# Design review: a nanobody against a Cytophaga DUF6686 protein

A helical phenylalanine, cradled by the nanobody's framework, marked this site on a DUF6686 family protein from Cytophaga. The rest of the site was largely helical too, mixing hydrophobic side chains with lysines. Every structure and outcome here was computed by a structure prediction model, and binding was never measured.

Target sequence: MSEFCSINILCESPNGKIYTCDSCAEKVVFCYKNITQSMCKKYFNKFSKNVFNLNPKAFFKDFPFEKRIHIRTEWNALFYSFTKKEILEIQILLKQADFKLNLFDRYALYLN

Starting nanobody: EVQLVESGGGLVQAGGSLRLSCVASGIILSELFNAWYRQPPGNERDWVATIADEYTFYADSVKGRFTVSRDNAKNTLYLQMNSLEPEDTATYYCWDLNRNIWGQGTLVTVSS

Predicted structure:
Amino acid sequence: MSEFCSINILCESPNGKIYTCDSCAEKVVFCYKNITQSMCKKYFNKFSKNVFNLNPKAFFKDFPFEKRIHIRTEWNALFYSFTKKEILEIQILLKQADFKLNLFDRYALYLN
Amino acid sequence: EVQLVESGGGLVQAGGSLRLSCVASGIILSELFNAWYRQPPGNERDWVATIADEYTFYADSVKGRFTVSRDNAKNTLYLQMNSLEPEDTATYYCWDLNRNIWGQGTLVTVSS
């Protein structure tokens, strides 16, 4: 493929990174610990909404013996499994990425 | 009416310290997500630090120098900034992620 991918880093954290690469067919790449998943923008938005709508504090209060939340992926046989701290970090990453992707529209809405 | 009001900015010499405050009115600050962002002159808003429940998260550029905290009794988010560098010069914004509400910003200028 191209030897020069124009990478646009949307956000970073100690364990994760989300970026776009123009030469990668307008994909959003989600990286967290041992996971790297290239997503089309439509799926990234769906994934982000589903993960952000989780309430990790309530979940672990209701299920105190559970150590992880399991998240469905695009593949029926594959789940991501995250602790409370990991979910919170991922939710922050996803909101930061959403913020960068939609920055002008959000400011226009709030500046009027 | 919900407002976030930042204060504590000013002019400081490199190596100095400042503590920023963000007072919320009309809401109780979310237990899950409150964040500090900064906008250097002529640049985009960049993430600085987030407090989410009992966890804190920091951008690599500020880790070890900045500390985010929250005082629920005063409905206030803090950012303690130590070992300030000229590159920390920016307008600092408080953000309530759940409601997507920003403060007006407080200017921090770090001189050599």

Residues are numbered sequentially along each chain, not by an antibody scheme. At the start, binder Tyr37, Arg45 and Trp102 surrounded that phenylalanine, target Phe99. CDR1 and CDR2 covered target Leu88 and Ile92, while acidic binder residues paired with target Lys57, Lys84 and Lys100. Each variant was made from, and compared with, the best design so far, called the reference.

## 1. N98R

Carrying N98R, the modelled complex appeared about as stable as the reference. Asn98 in CDR3 had only grazed target Phe52, whereas the longer arginine hydrogen-bonded to the backbone of target Phe52 and Leu54. The cost of ordering and desolvating arginine may have offset those bonds. The starting design remained the reference.

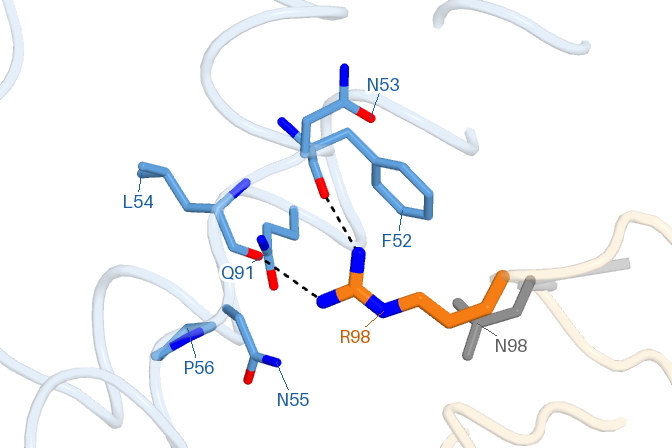
N98R, with the old side chain in gray, the new in orange, and target residues including Phe52, Leu54 and Gln91 in blue. Each close-up shows one of several predicted models, with close polar atoms joined by dashes; the text follows the consensus of the predictions, so the two can differ.

## 2. Y58F + N98F

The predicted binding outcome for Y58F + N98F was a large loss against the reference. Tyr58 in CDR2 had made no steady target contact and binder Asn98 very little, yet the variant could not be placed confidently on the target. The old contacts did not explain this, and both mutations were dropped.

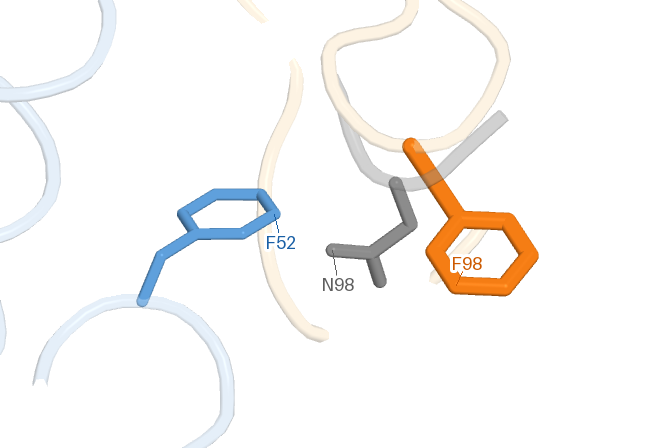
N98F beside target Phe52.

## 3. F57Q + Y58F

The binder bearing F57Q + Y58F fell far short of the reference in the prediction, with no reliable binding mode. Phe57 in CDR2 had rested on target Lys85, Glu89 and Ile92. Polar glutamine would probably cover their hydrocarbon portions poorly, although its effect could not be separated from that of Y58F. Neither was kept.

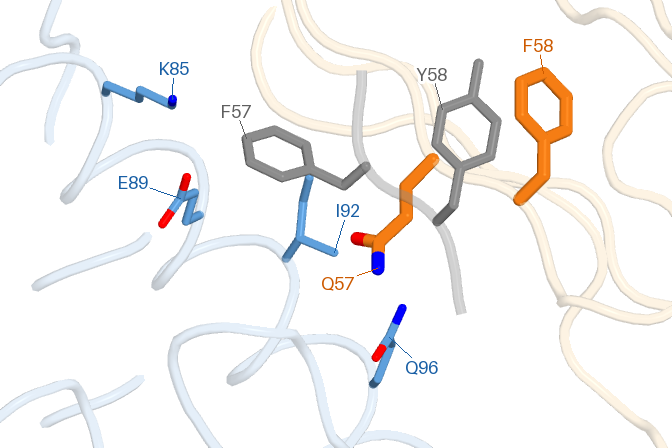
F57Q + Y58F with target Lys85, Glu89, Ile92 and Gln96.

## 4. F57L + Y58W

With F57L + Y58W, recognition of the target was predicted to deteriorate sharply. Leucine kept binder position 57 hydrophobic but removed the ring lying against target Lys85, Glu89 and Ile92, while tryptophan added bulk next door. Either could have caused the variant's uncertain placement, and the reference stood.

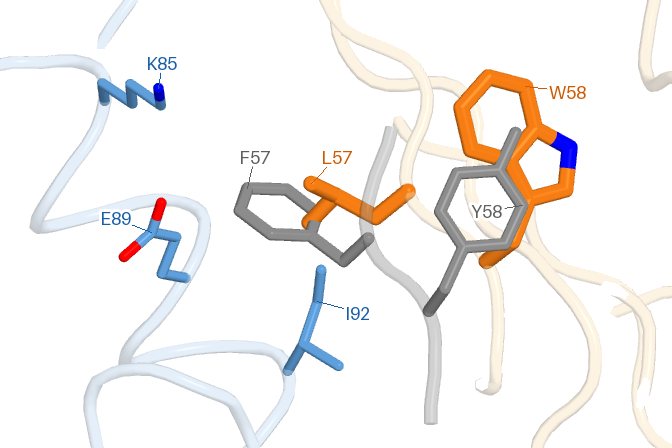
F57L + Y58W near target Lys85, Glu89 and Ile92.

## 5. E31D + W95F

The modelled grip of the E31D + W95F variant tightened greatly. In CDR1, Asp31 preserved the salt bridge to target Lys57 with a shorter side chain. In CDR3, Trp95 had merely brushed target Lys95, but Phe95 packed against both Lys95 and Phe99 of the target. Binder Asn100 also gained a hydrogen bond to that lysine.

The smaller ring plausibly let CDR3 seat more closely, though neither mutation was tested alone. This variant became the reference.

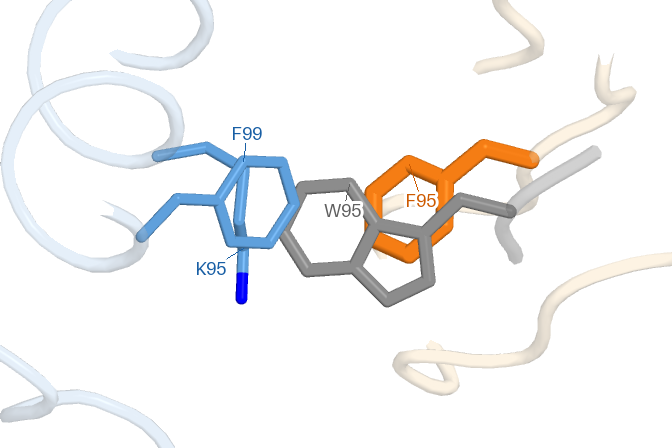
W95F with target Lys95 and Phe99.

## 6. D53G

Carrying D53G, the computed complex appeared far less stable than the reference. Asp53 in CDR2 had lain against target Lys57 and formed salt bridges with it and Lys84. With glycine, no dependable pose emerged, probably because those lysines lost a charge partner, though added loop flexibility may have contributed. Aspartate stayed.

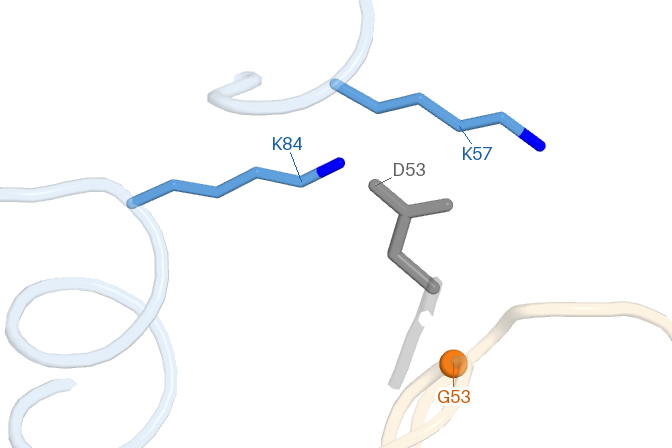
D53G with target Lys57 and Lys84.

## 7. F95W + N100D

Against the reference, F95W + N100D brought a large loss in predicted binding. The restored binder Trp95 touched target Lys95 but no longer target Phe99, which binder Tyr37 also left. At binder position 100, a salt bridge replaced the hydrogen bond to target Lys95. The new charge pair apparently could not make up for poorer packing around the target's phenylalanine, although aspartate may have had its own cost. Both mutations were discarded.

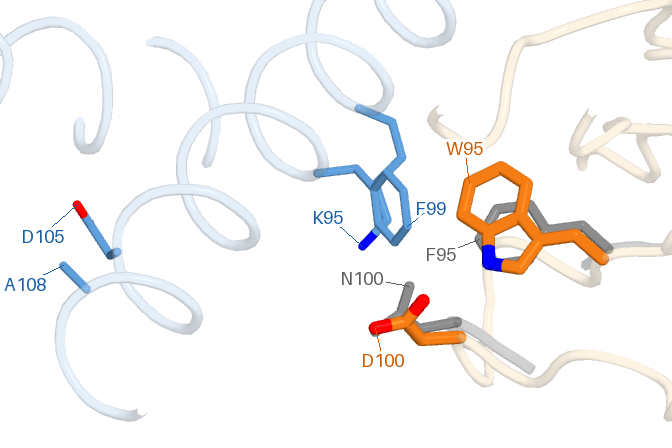
F95W + N100D with target Lys95, Phe99, Asp105 and Ala108.

## 8. D31L + F33I

The binder bearing D31L + F33I was predicted to underperform the reference by a wide margin. Leucine removed the CDR1 charge that had paired with target Lys57, and isoleucine replaced a ring resting on target Leu88 and Gln91. Either change might explain why the variant found no convincing position, and neither was retained.

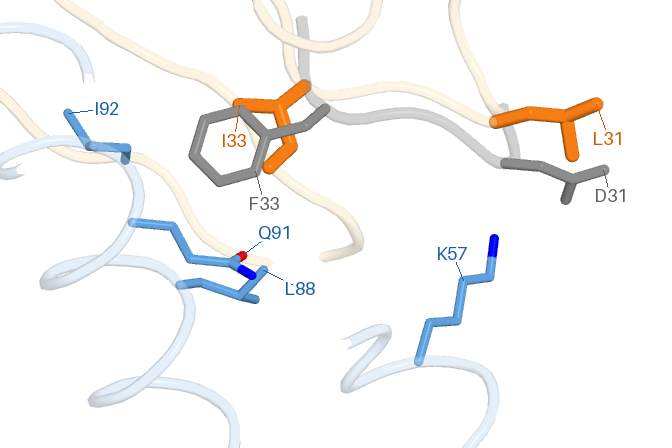
D31L + F33I with target Lys57, Leu88, Gln91 and Ile92.

## 9. F57I

With F57I, target recognition was expected to deteriorate severely. In the reference, binder Phe57 spanned target Lys85, Leu88, Glu89 and Ile92 along one helix face. Isoleucine alone left the pose unresolved, suggesting that a compact, branched side chain could not replace a broad, flat ring. Phenylalanine stayed.

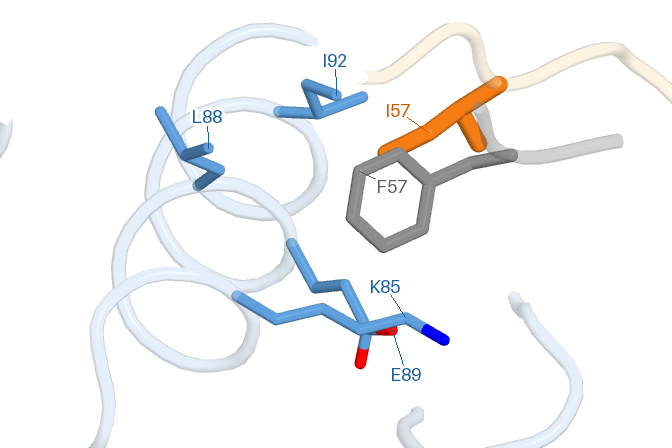
F57I with target Lys85, Leu88, Glu89 and Ile92.

## 10. D53Q + N100A

The predicted grip of the D53Q + N100A variant loosened greatly, and its placement was uncertain. Glutamine lacked the charge that binder Asp53 had offered target Lys57 and Lys84, and alanine could not reproduce binder Asn100's hydrogen bond to target Lys95. The result fitted a need for the acid without isolating it. The reference was unchanged.

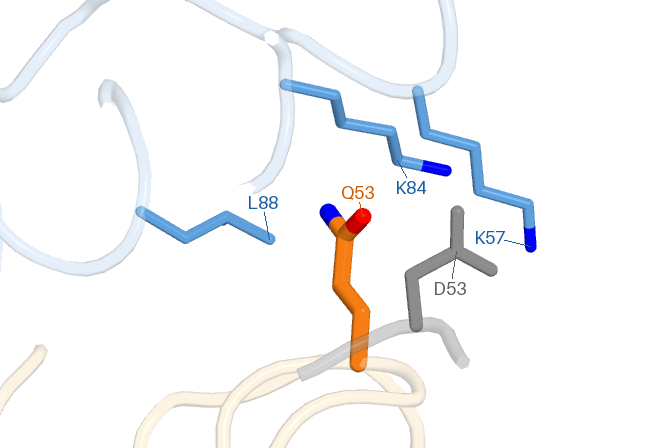
D53Q near target Lys57, Lys84 and Leu88.

## 11. D53R + F57W

Carrying D53R + F57W, the modelled complex looked much less stable than the reference and had no trustworthy geometry. Arginine put a positive charge where aspartate had paired with target Lys57 and Lys84, probably inviting repulsion. Tryptophan may have been too bulky for the helix face that binder Phe57 had covered, but it was never tried alone. Both were rejected.

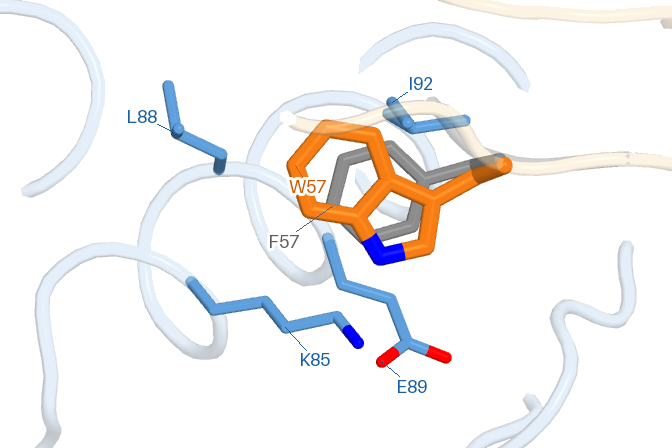
F57W, laid onto the reference pose, with target Lys85, Leu88, Glu89 and Ile92.

## 12. F57L

The computed binding outcome for F57L was a heavy loss relative to the reference. Even with binder Tyr58 intact, unlike in variant 4, leucine gave no well-defined complex. As with isoleucine, hydrophobicity alone seemed insufficient on the target surface running from Lys85 to Ile92. The reference stood.

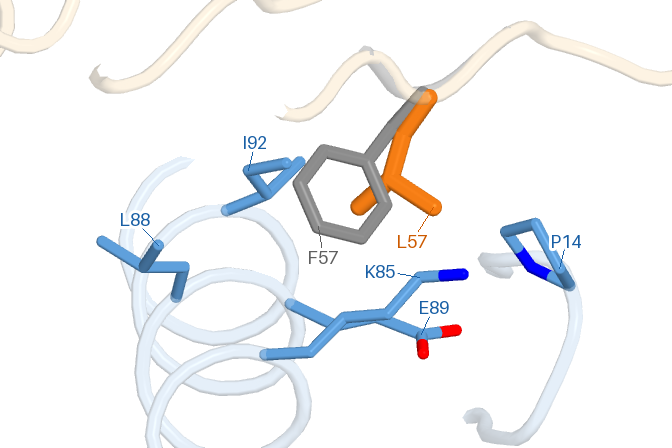
F57L, overlaid on the reference pose, with target residues including Lys85, Leu88 and Ile92.

## 13. L97M

The binder bearing L97M outperformed the reference in the prediction. Met97 in CDR3 lay against target Phe52 and Lys95, just as leucine had, while binder Tyr37 gained contact with target Gln96. The flexible, unbranched methionine may have fitted the same partners more comfortably. L97M was carried forward.

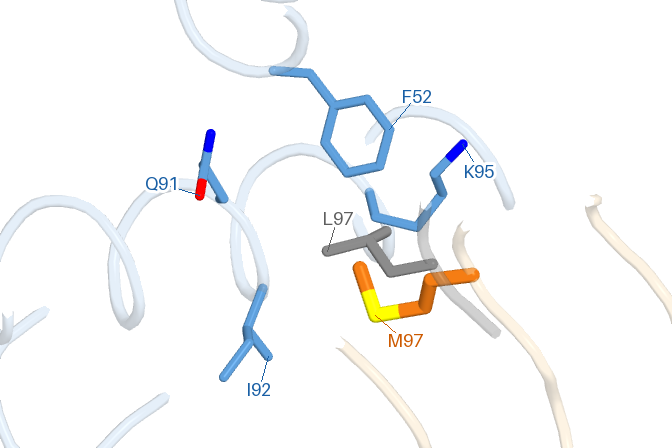
L97M with target Phe52, Gln91, Ile92 and Lys95.

## 14. N34L + N98R

With N34L + N98R, recognition of the target was predicted to improve. Binder position 34, in CDR1, had no lasting target contact before or after. Binder Asn98 had none either, but Arg98 hydrogen-bonded to target Gln91 and the backbone of target Phe52.

Elsewhere, binder Ser30 and Met97 gained backbone hydrogen bonds to target Lys57 and Lys95, respectively, and the methionine reached target Ile92. Binder Phe33 left target Leu88, while binder Asp46 and Asp53 lost their respective salt bridges to target Lys100 and Lys57.

Because N98R had been neutral in the starting design, the gain could have come from Leu34 acting within the nanobody, from arginine suiting the altered CDR3, or both. This variant became the reference.

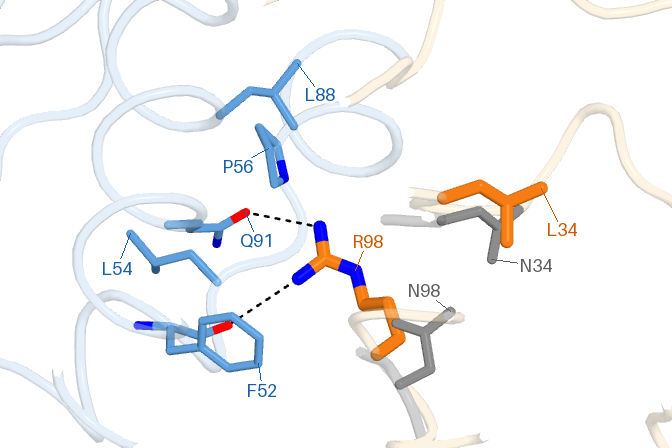
N34L + N98R with target residues including Phe52, Leu88 and Gln91.

## 15. D53N + Y58W

The computed grip of the D53N + Y58W variant loosened drastically, leaving no credible pose. Asparagine resembled binder Asp53 in shape but could not keep its salt bridge to target Lys84. Charge was again a plausible cause, although enlarging binder Tyr58, which had only skimmed target Pro14, may also have mattered. Neither mutation was kept.

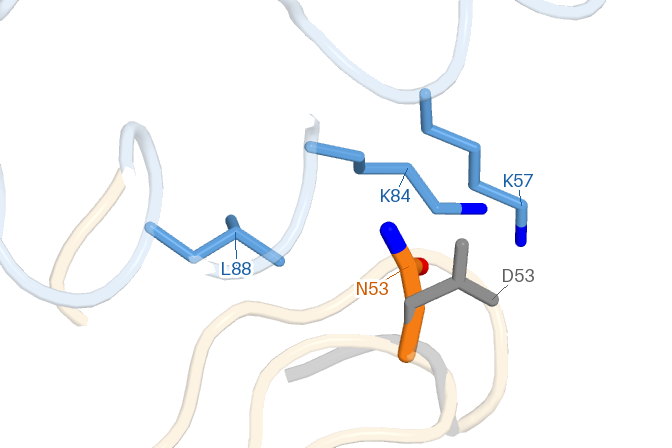
D53N, laid onto the reference pose, with target Lys57, Lys84 and Leu88.

## 16. D31L + F57A

Carrying D31L + F57A, the predicted complex appeared far less stable than the reference. The binder gave up both Asp31's salt bridge to target Lys57 and the ring covering target Lys85, Leu88, Glu89 and Ile92. It could not be positioned reliably, perhaps for both reasons, and was set aside.

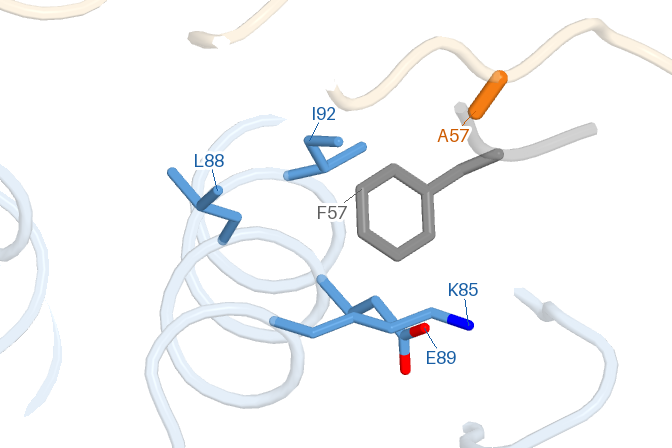
F57A with target Lys85, Leu88, Glu89 and Ile92.

## The best design and what the target wants

Variant 14 was the best overall. It carried E31D + N34L + W95F + L97M + N98R, had a confidently modelled interface, and was predicted to bind far better than the start.

Final sequence: EVQLVESGGGLVQAGGSLRLSCVASGIILSDLFLAWYRQPPGNERDWVATIADEYTFYADSVKGRFTVSRDNAKNTLYLQMNSLEPEDTATYYCFDMRRNIWGQGTLVTVSS

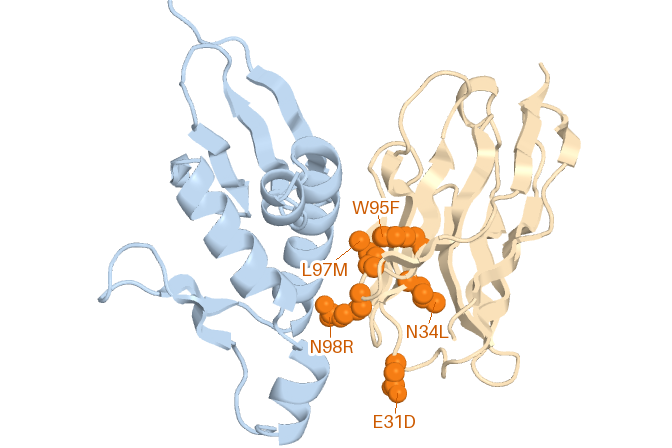
The final complex, with the target pale blue, the binder pale orange and side chains that differ from the start as orange spheres.

The predictions favored a binder that met the target's lysines with acids and its helical surface with well-sized rings. Single mutations made the clearest case for binder Phe57, across target Lys85 to Ile92, and binder Asp53, beside target Lys84. Binder Asp31, Glu44 and Glu54 supplied further charge pairs.

In CDR3, the favored design had Phe95 joining framework Tyr37 and Trp102 around target Phe99, with flexible Met97 and polar Asn100 at target Lys95, and Arg98 donating hydrogen bonds nearby. Of these, only methionine showed a benefit in isolation.

The predictions argued against aliphatic replacements for binder Phe57 and against removing the charge of binder Asp53. Binder Tyr58 also warranted caution: every variant that changed it fared far worse, though each carried a second mutation.